The target is a bacterial WYL domain-containing protein: MSTYDTIRDAILKKQHIYATYQGHRREFCPHAIGMKNGKPQALFYQFGGTSSKGPLIVGADENWRCITISGLSDVTSCSGVWYSADNHSTAQRCVGEIDVQIEV

The starting design is a 90-residue minibinder: MSEREEYRMIRELMEEAFREMEKELGKEAARRARRRVMEILRESPEARRKLLRSFRTVRAMVEGDEEFQKEVFKEYLIDEFKKVLKELSR

Computed backbone of the complex, before any changes:
Amino acid sequence: MSTYDTIRDAILKKQHIYATYQGHRREFCPHAIGMKNGKPQALFYQFGGTSSKGPLIVGADENWRCITISGLSDVTSCSGVWYSADNHSTAQRCVGEIDVQIEV
Amino acid sequence: MSEREEYRMIRELMEEAFREMEKELGKEAARRARRRVMEILRESPEARRKLLRSFRTVRAMVEGDEEFQKEVFKEYLIDEFKKVLKELSR
């Protein structure tokens, strides 16, 4: 199953995505996937792992991650507690043509 | 980045957003939107805080691509400014 299909399925099942991005192992709640400027993009809420942005505070508005799918590796999914923030509508502009997204 | 610098960048991107609105909707619509948006920001600390938080959200979520950060934030601004213009036309 492709990375795209794995993330798409995780959105529909409201599952976590664990992945490596830019040298960081990250724990995500995927919120949307589709196309932006001709590239497959996904919107994630990062609740764990590390990033170039420093420490994560769960629930913070600044934990959204807008990622071109090709930059992800070692992608897996599993069930878990769902995390989000109340500024999802601002972050959603990450994905221009939405294929699937979390039901609000 | 200091809050003063953040607001400077926001104002620059707002001007770009108004220019795009002018191309799309005409000079009069863009001028009306600009006037009302500036009134709201002058009168509402809550609106200013929301604007800054939205800028920081977009900047944080696009790691390492400043031009894409600006593109996404301008799209956010245009959408918000169109809402303001729509309220004026009621």

The site spans a target strand carrying Trp64, Arg65 and Cys66, a short helix from Ser89 to Cys94, and polar residues around them, including Arg26, Lys36, Lys53 and Asp61. The binder meets it with helices 3 and 4 and the loop between them. All structures and binding outcomes here are computed, and none has been measured. Each step starts from the baseline, the best design so far, and its swaps carry forward only if they improve on it.

The first step swaps Phe68 to Asp in binder helix 4, where the ring rests against the target's Lys36 and Cys66. The swap is predicted to make the binder less sticky toward the target, so Phe68 stays. Asp68 finds no lasting contact, and the binder's Glu71 loses its hydrogen bond to target Asn37. Aspartate is probably too short to reach the surface the ring covers.

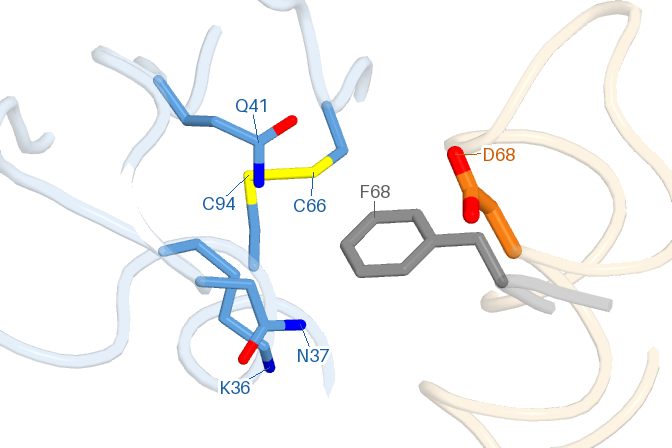
Binder Phe68 to Asp, with the old side chain in gray, the new one in orange, and target residues including Lys36, Asn37 and Cys66 in blue. Dashes in these pictures mark polar contacts in a single prediction; some don't hold up in repeat predictions, and the text doesn't count them.

The next step pairs Arg59 to Tyr with Met61 to Phe in helix 3. Arg59 only grazes target Lys53, while Met61 nestles among the target's Trp64, Arg65, Cys66 and Ala91 and shares a backbone hydrogen bond with Cys66. Of the baseline and this variant, the better predicted binder is the baseline. Phe61 gives up all those contacts and lies against target Glu62 instead. A rigid ring may fit poorly where methionine can bend, though this step alone cannot separate the swaps.

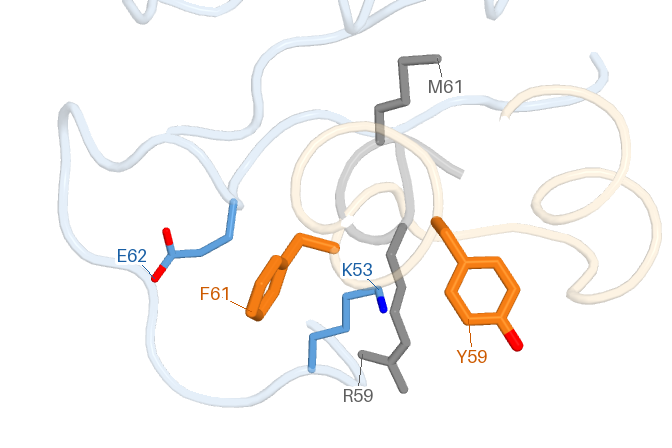
Met61 to Phe and Arg59 to Tyr near target Lys53 and Glu62, with the old binder overlaid on the new pose.

Arg59 to Tyr is then tried alone, again replacing a glancing contact with target Lys53. With this swap, the binder's modelled hold on the target is essentially unchanged, and Arg59 remains. Tyr59 hydrogen-bonds to Lys53 through its backbone, which needs no particular side chain. This tolerance points to Phe61 as the likely cause of the previous loss.

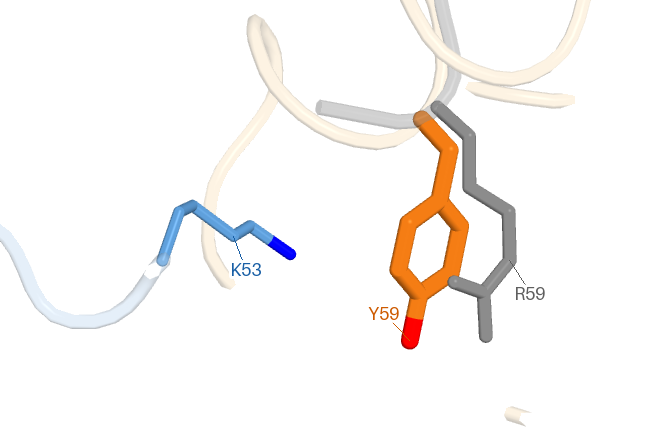
Arg59 to Tyr beside target Lys53.

Arg53 to Asn in helix 3 comes with Tyr76 to Phe in helix 4. Arg53 lies against target Asp61 and forms a salt bridge with it, and Tyr76 leans on target Thr90 and Arg93. The pair is expected to leave the binder less sticky and is dropped. Phe76 keeps both neighbors, while Asn53 offers Asp61 only a neutral hydrogen bond. The lost charge pairing may be the cost, but the missing tyrosine hydroxyl cannot be ruled out.

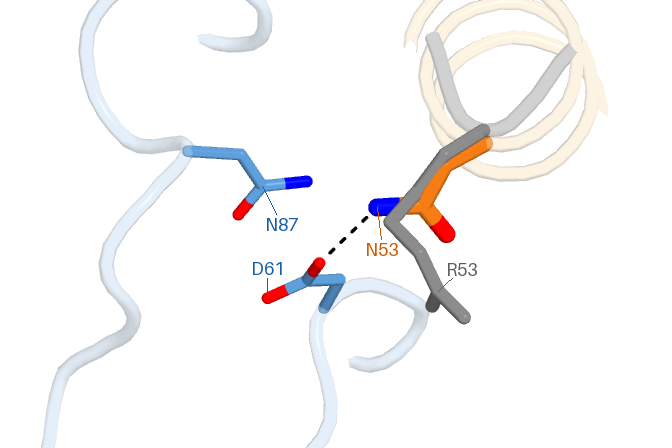
Arg53 to Asn, shown with target Asp61 and Asn87.

Tyr76 to Lys replaces the same ring beside target Thr90 and Arg93. Neither this variant nor the baseline is predicted to be the better binder, so tyrosine stays. Lys76 touches only Thr90, but the binder's Thr57 now meets Thr90 too, and its Glu75 settles against Arg93. The ring seems dispensable, perhaps because lysine's long carbon chain and these neighbors supply similar packing.

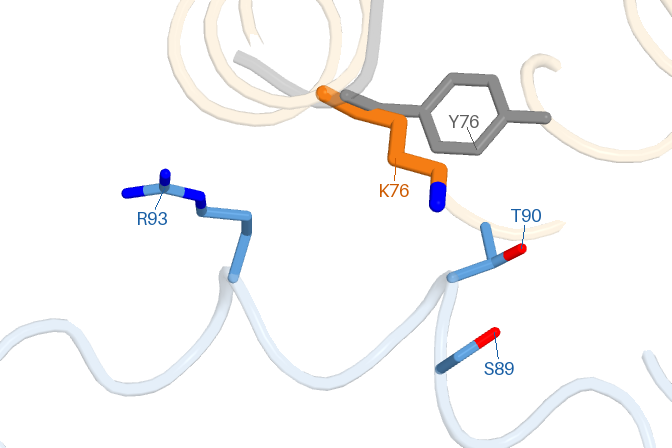
Tyr76 to Lys next to target Ser89, Thr90 and Arg93.

Another step in helix 4 combines Tyr76 to Gln with Glu80 to Trp. Tyr76 covers target Thr90 and Arg93, and Glu80 just brushes Arg93. The computed hold on the target is about the same, and neither swap is kept. Gln76 lies along Arg93 and hydrogen-bonds to the Thr90 backbone, apparently an adequate substitute for the ring. Trp80 has no consistent partner, so its bulk probably adds little.

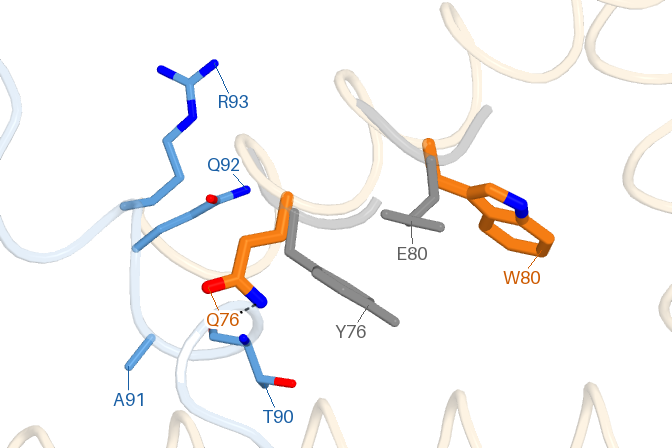
Tyr76 to Gln and Glu80 to Trp, with target residues Thr90 through Arg93.

Glu63 to Leu changes the binder's loop. The glutamate forms salt bridges with target Arg26 and Arg65, hydrogen-bonds to Ser52 and rests against Lys53. The swap renders the binder less sticky in the prediction, and Glu63 is retained. Leu63 touches target Tyr21, Lys53 and Arg65, and its backbone hydrogen-bonds to Gln22. Nonpolar packing seems a poor replacement for a negative charge between two arginines.

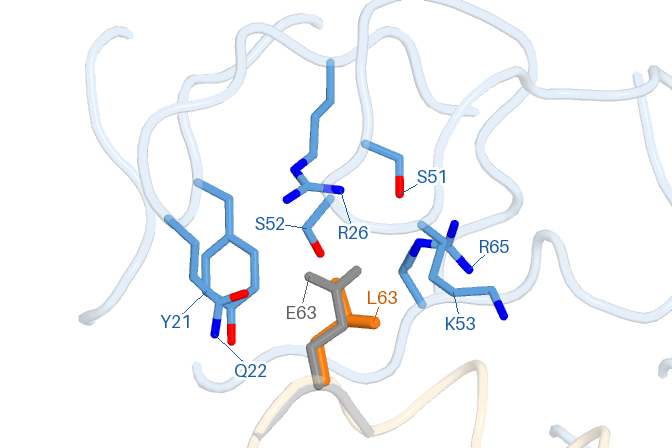
Glu63 to Leu among target residues including Tyr21, Arg26, Ser52, Lys53 and Arg65.

Next come Glu63 to Gln and Glu75 to Gln. Glu63 pairs with target Arg26 and Arg65, and Glu75, in helix 4, pairs with target Lys36. Of the two designs, the baseline is by far the better predicted binder. The variant cannot be placed reliably on the target, so its contacts are unknown. Glutamine keeps glutamate's shape without its charge, which suggests that salt bridges matter here, although each swap's share is unclear.

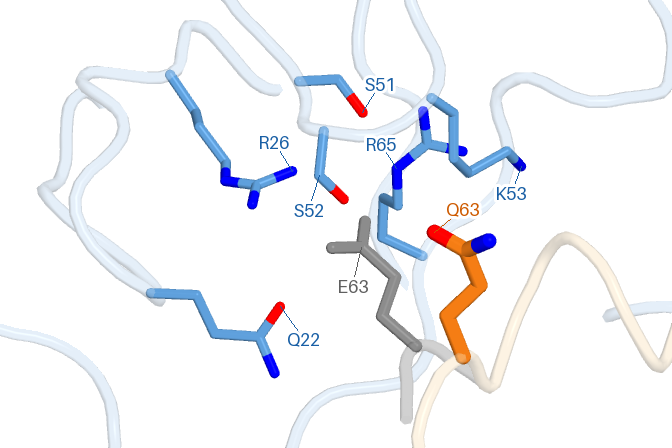
Glu63 to Gln, with target residues including Arg26, Ser52 and Arg65.

Met61 to Tyr alters the helix 3 residue seated among target Trp64, Arg65, Cys66 and Ala91. With tyrosine, the predicted hold loosens, and methionine stays. Tyr61 keeps the backbone bond to Cys66, touches Cys66, Ala91 and Cys94, and adds hydrogen bonds to the target backbone at Ala91, Arg93 and Cys94. Like Phe61, however, it leaves Trp64 and Arg65, and the new bonds apparently do not repay that loss of fit.

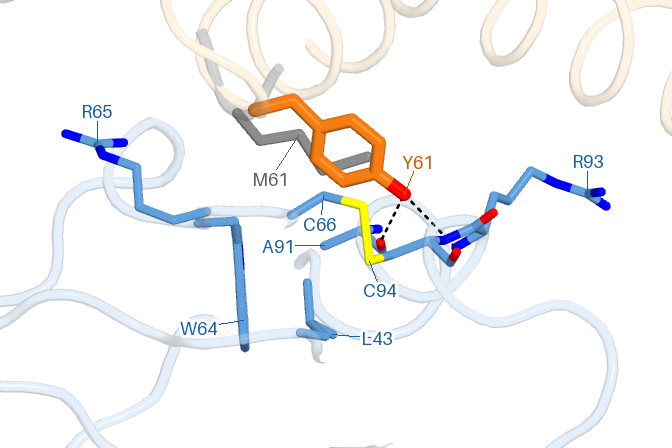
Met61 to Tyr amid target residues including Trp64, Arg65, Cys66, Ala91 and Cys94.

Val72 to Ile adds one carbon to a helix 4 side chain that lies against target Arg93. The swap is predicted to make the binder stickier, and the variant becomes the baseline. Ile72 has the same partner, so the contacts do not explain the gain. It may simply fill the space beside the arginine's carbon chain more snugly.

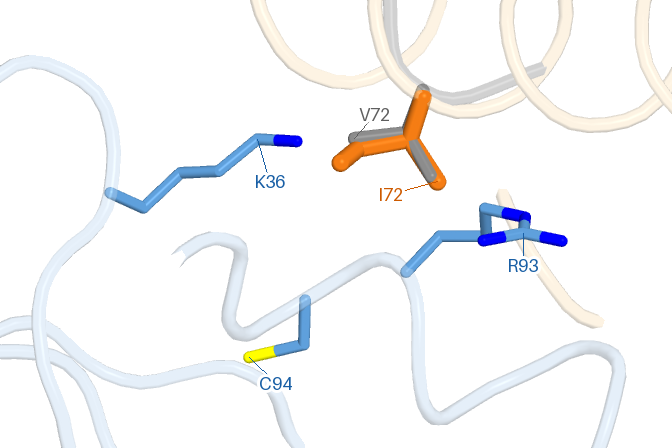
Val72 to Ile near target Lys36, Arg93 and Cys94.

With Ile72 in place, Glu63 to Ala is paired with Glu71 to Asp in helix 4. Glu63 here engages target Gln22, Arg26, Ser52 and Arg65, while Glu71 hydrogen-bonds to target Asn37. Between baseline and variant, the prediction favors the baseline. Ala63 merely skims target Lys53, Asp71 has no stable partner, and the binder's Ile72 slips off Arg93. Lost charge at 63 and shorter reach at 71 could both contribute.

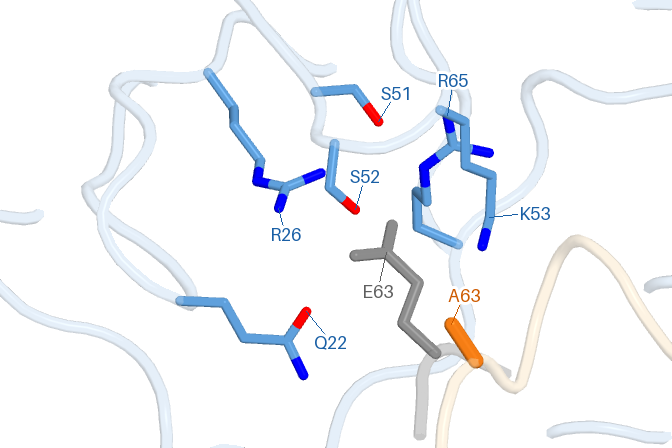
Glu63 to Ala, with target residues including Gln22, Arg26, Lys53 and Arg65.

Ala60 to Ile enlarges a helix 3 residue that touches target Glu62. The modelled hold stays much as it is, and alanine remains. Ile60 meets target Lys53 instead. The binder's Val58 and Met61 gain contact with target Thr90, while its Arg53 and Thr57 lose their links to target Asp61 and Asn87, respectively. These gains and losses may roughly cancel, and the Arg53 salt bridge does not look essential.

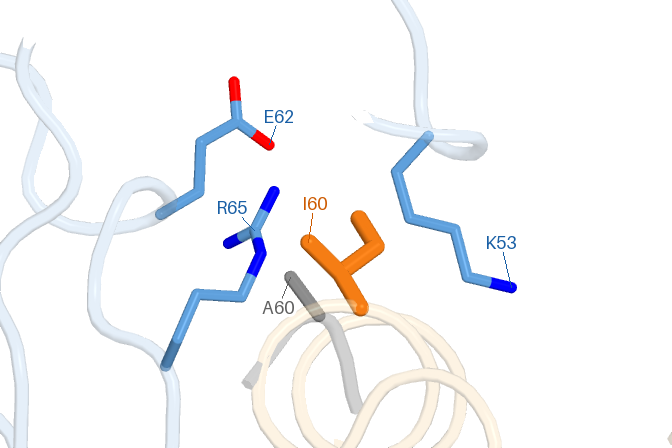
Ala60 to Ile beside target Lys53, Glu62 and Arg65.

Phe68 to Glu and Glu80 to Gln are made together in helix 4. In this baseline Phe68 rests on target Lys36, Gln41 and Cys66, and Glu80 has no persistent contact. The pair is computed to render the binder stickier, and both swaps join Ile72 in the baseline. Glu68 hydrogen-bonds to Gln41, while Gln80 stays unengaged. The binder's Thr57 and Glu75 gain packing on the target helix as its Arg53 and Ala60 lose packing on target Asp61 and Glu62. Glutamate plausibly reaches a partner that the shorter Asp68 misses, but neither swap is tested alone, so the credit belongs to the pair.

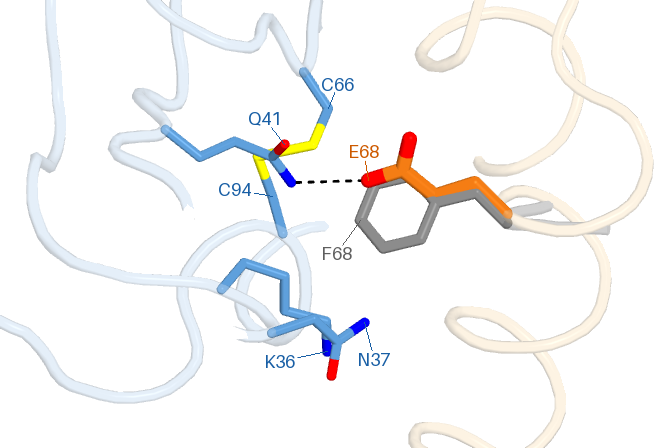
Phe68 to Glu, with target residues including Lys36, Gln41 and Cys66.

Arg59 to Gln then accompanies Met61 to Trp. Arg59 still only grazes target Lys53, and Met61 fills its niche between target Ala91 and the Trp64 to Cys66 strand. The better predicted binder of the two is the baseline, by a wide margin. No trustworthy bound arrangement emerges for the variant. Since position 59 tolerates tyrosine and smaller rings at 61 already fare poorly, tryptophan's bulk is the likelier cause.

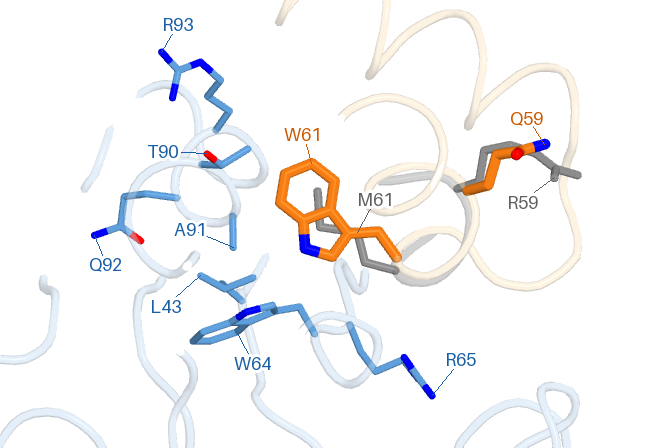
Met61 to Trp and Arg59 to Gln, with target residues including Leu43, Trp64, Arg65 and Ala91.

Met61 to Trp is also combined with Glu71 to Tyr, replacing the methionine on the target strand and the glutamate bonded to target Asn37. With these swaps, the expected hold loosens sharply, and the baseline stands. Again the binder's placement is too uncertain to read contacts from. Tryptophan is common to both steps, which strengthens the case against it, though Tyr71 may add a cost of its own.

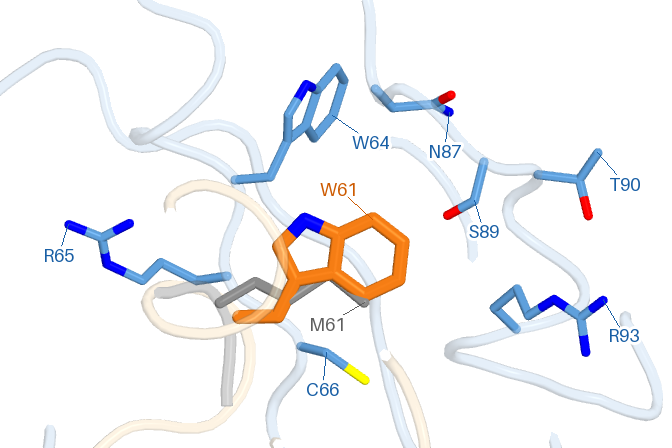
Met61 to Trp, with target residues including Trp64, Arg65, Cys66 and Thr90.

Tyr76 to Asp changes a helix 4 residue that now leans only on target Thr90. The binder is predicted to become far less sticky, so Tyr76 stays. Asp76 leaves Thr90 and forms a salt bridge with target Arg93, while the binder's Glu75 loses its packing there. The contacts do not fully explain so large a drop. Every other residue tried at 76 keeps in touch with Thr90, and a short acid may both miss it and crowd negative charge beside the binder's Glu75 and Asp79.

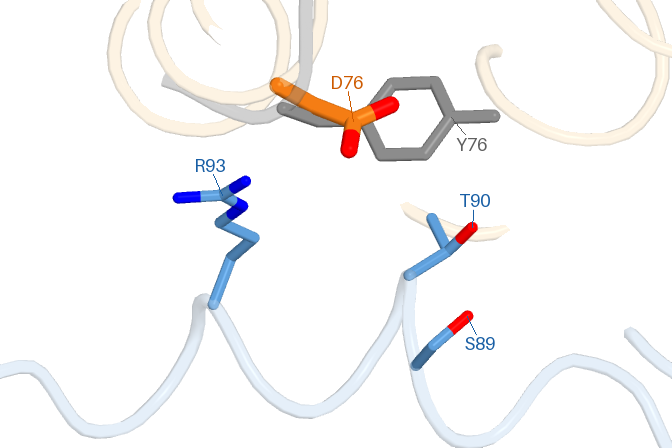
Tyr76 to Asp next to target Ser89, Thr90 and Arg93.

The best design overall carries Phe68 to Glu, Val72 to Ile and Glu80 to Gln. Its interface is modelled with confidence, and it is predicted to bind far better than the start.

Its sequence is: MSEREEYRMIRELMEEAFREMEKELGKEAARRARRRVMEILRESPEARRKLLRSFRTVRAMVEGDEEEQKEIFKEYLIDQFKKVLKELSR

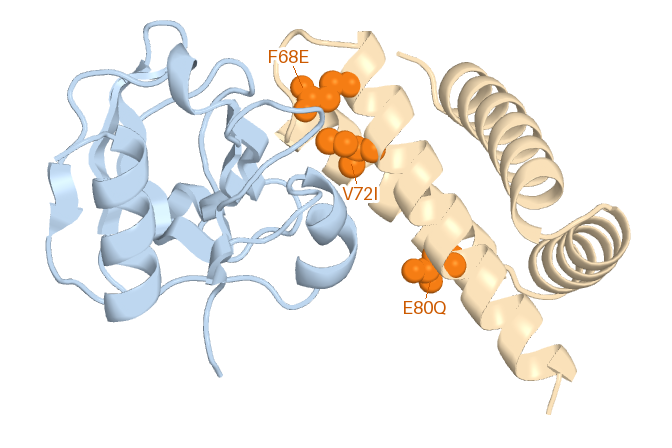
The final complex, with the target in pale blue, the binder in pale orange, and side chains that differ from the start as orange spheres.

The predictions favor a binder built around Met61 and Glu63. Position 61 suits a slender, flexible, nonpolar side chain that fits among target Trp64, Arg65, Cys66 and Ala91 while its backbone bonds to Cys66. Position 63 calls for a negative charge facing target Arg26 and Arg65. Every variant with a ring at 61 or a neutral residue at 63 is predicted to bind worse, so both are best avoided.

Along helix 4, the favored design uses long polar side chains: Glu68 reaches target Gln41, Glu71 reaches Asn37, and Glu75 pairs with Lys36. Target Arg93 takes a salt bridge from the binder's Asp79 and packing from position 72, where isoleucine is preferred to valine. Position 76 accepts tyrosine, lysine or glutamine, all long enough to meet target Thr90, whereas aspartate is disfavored both there and at 68. Binder positions 59, 60 and 80 appear more forgiving, at least for the swaps tried.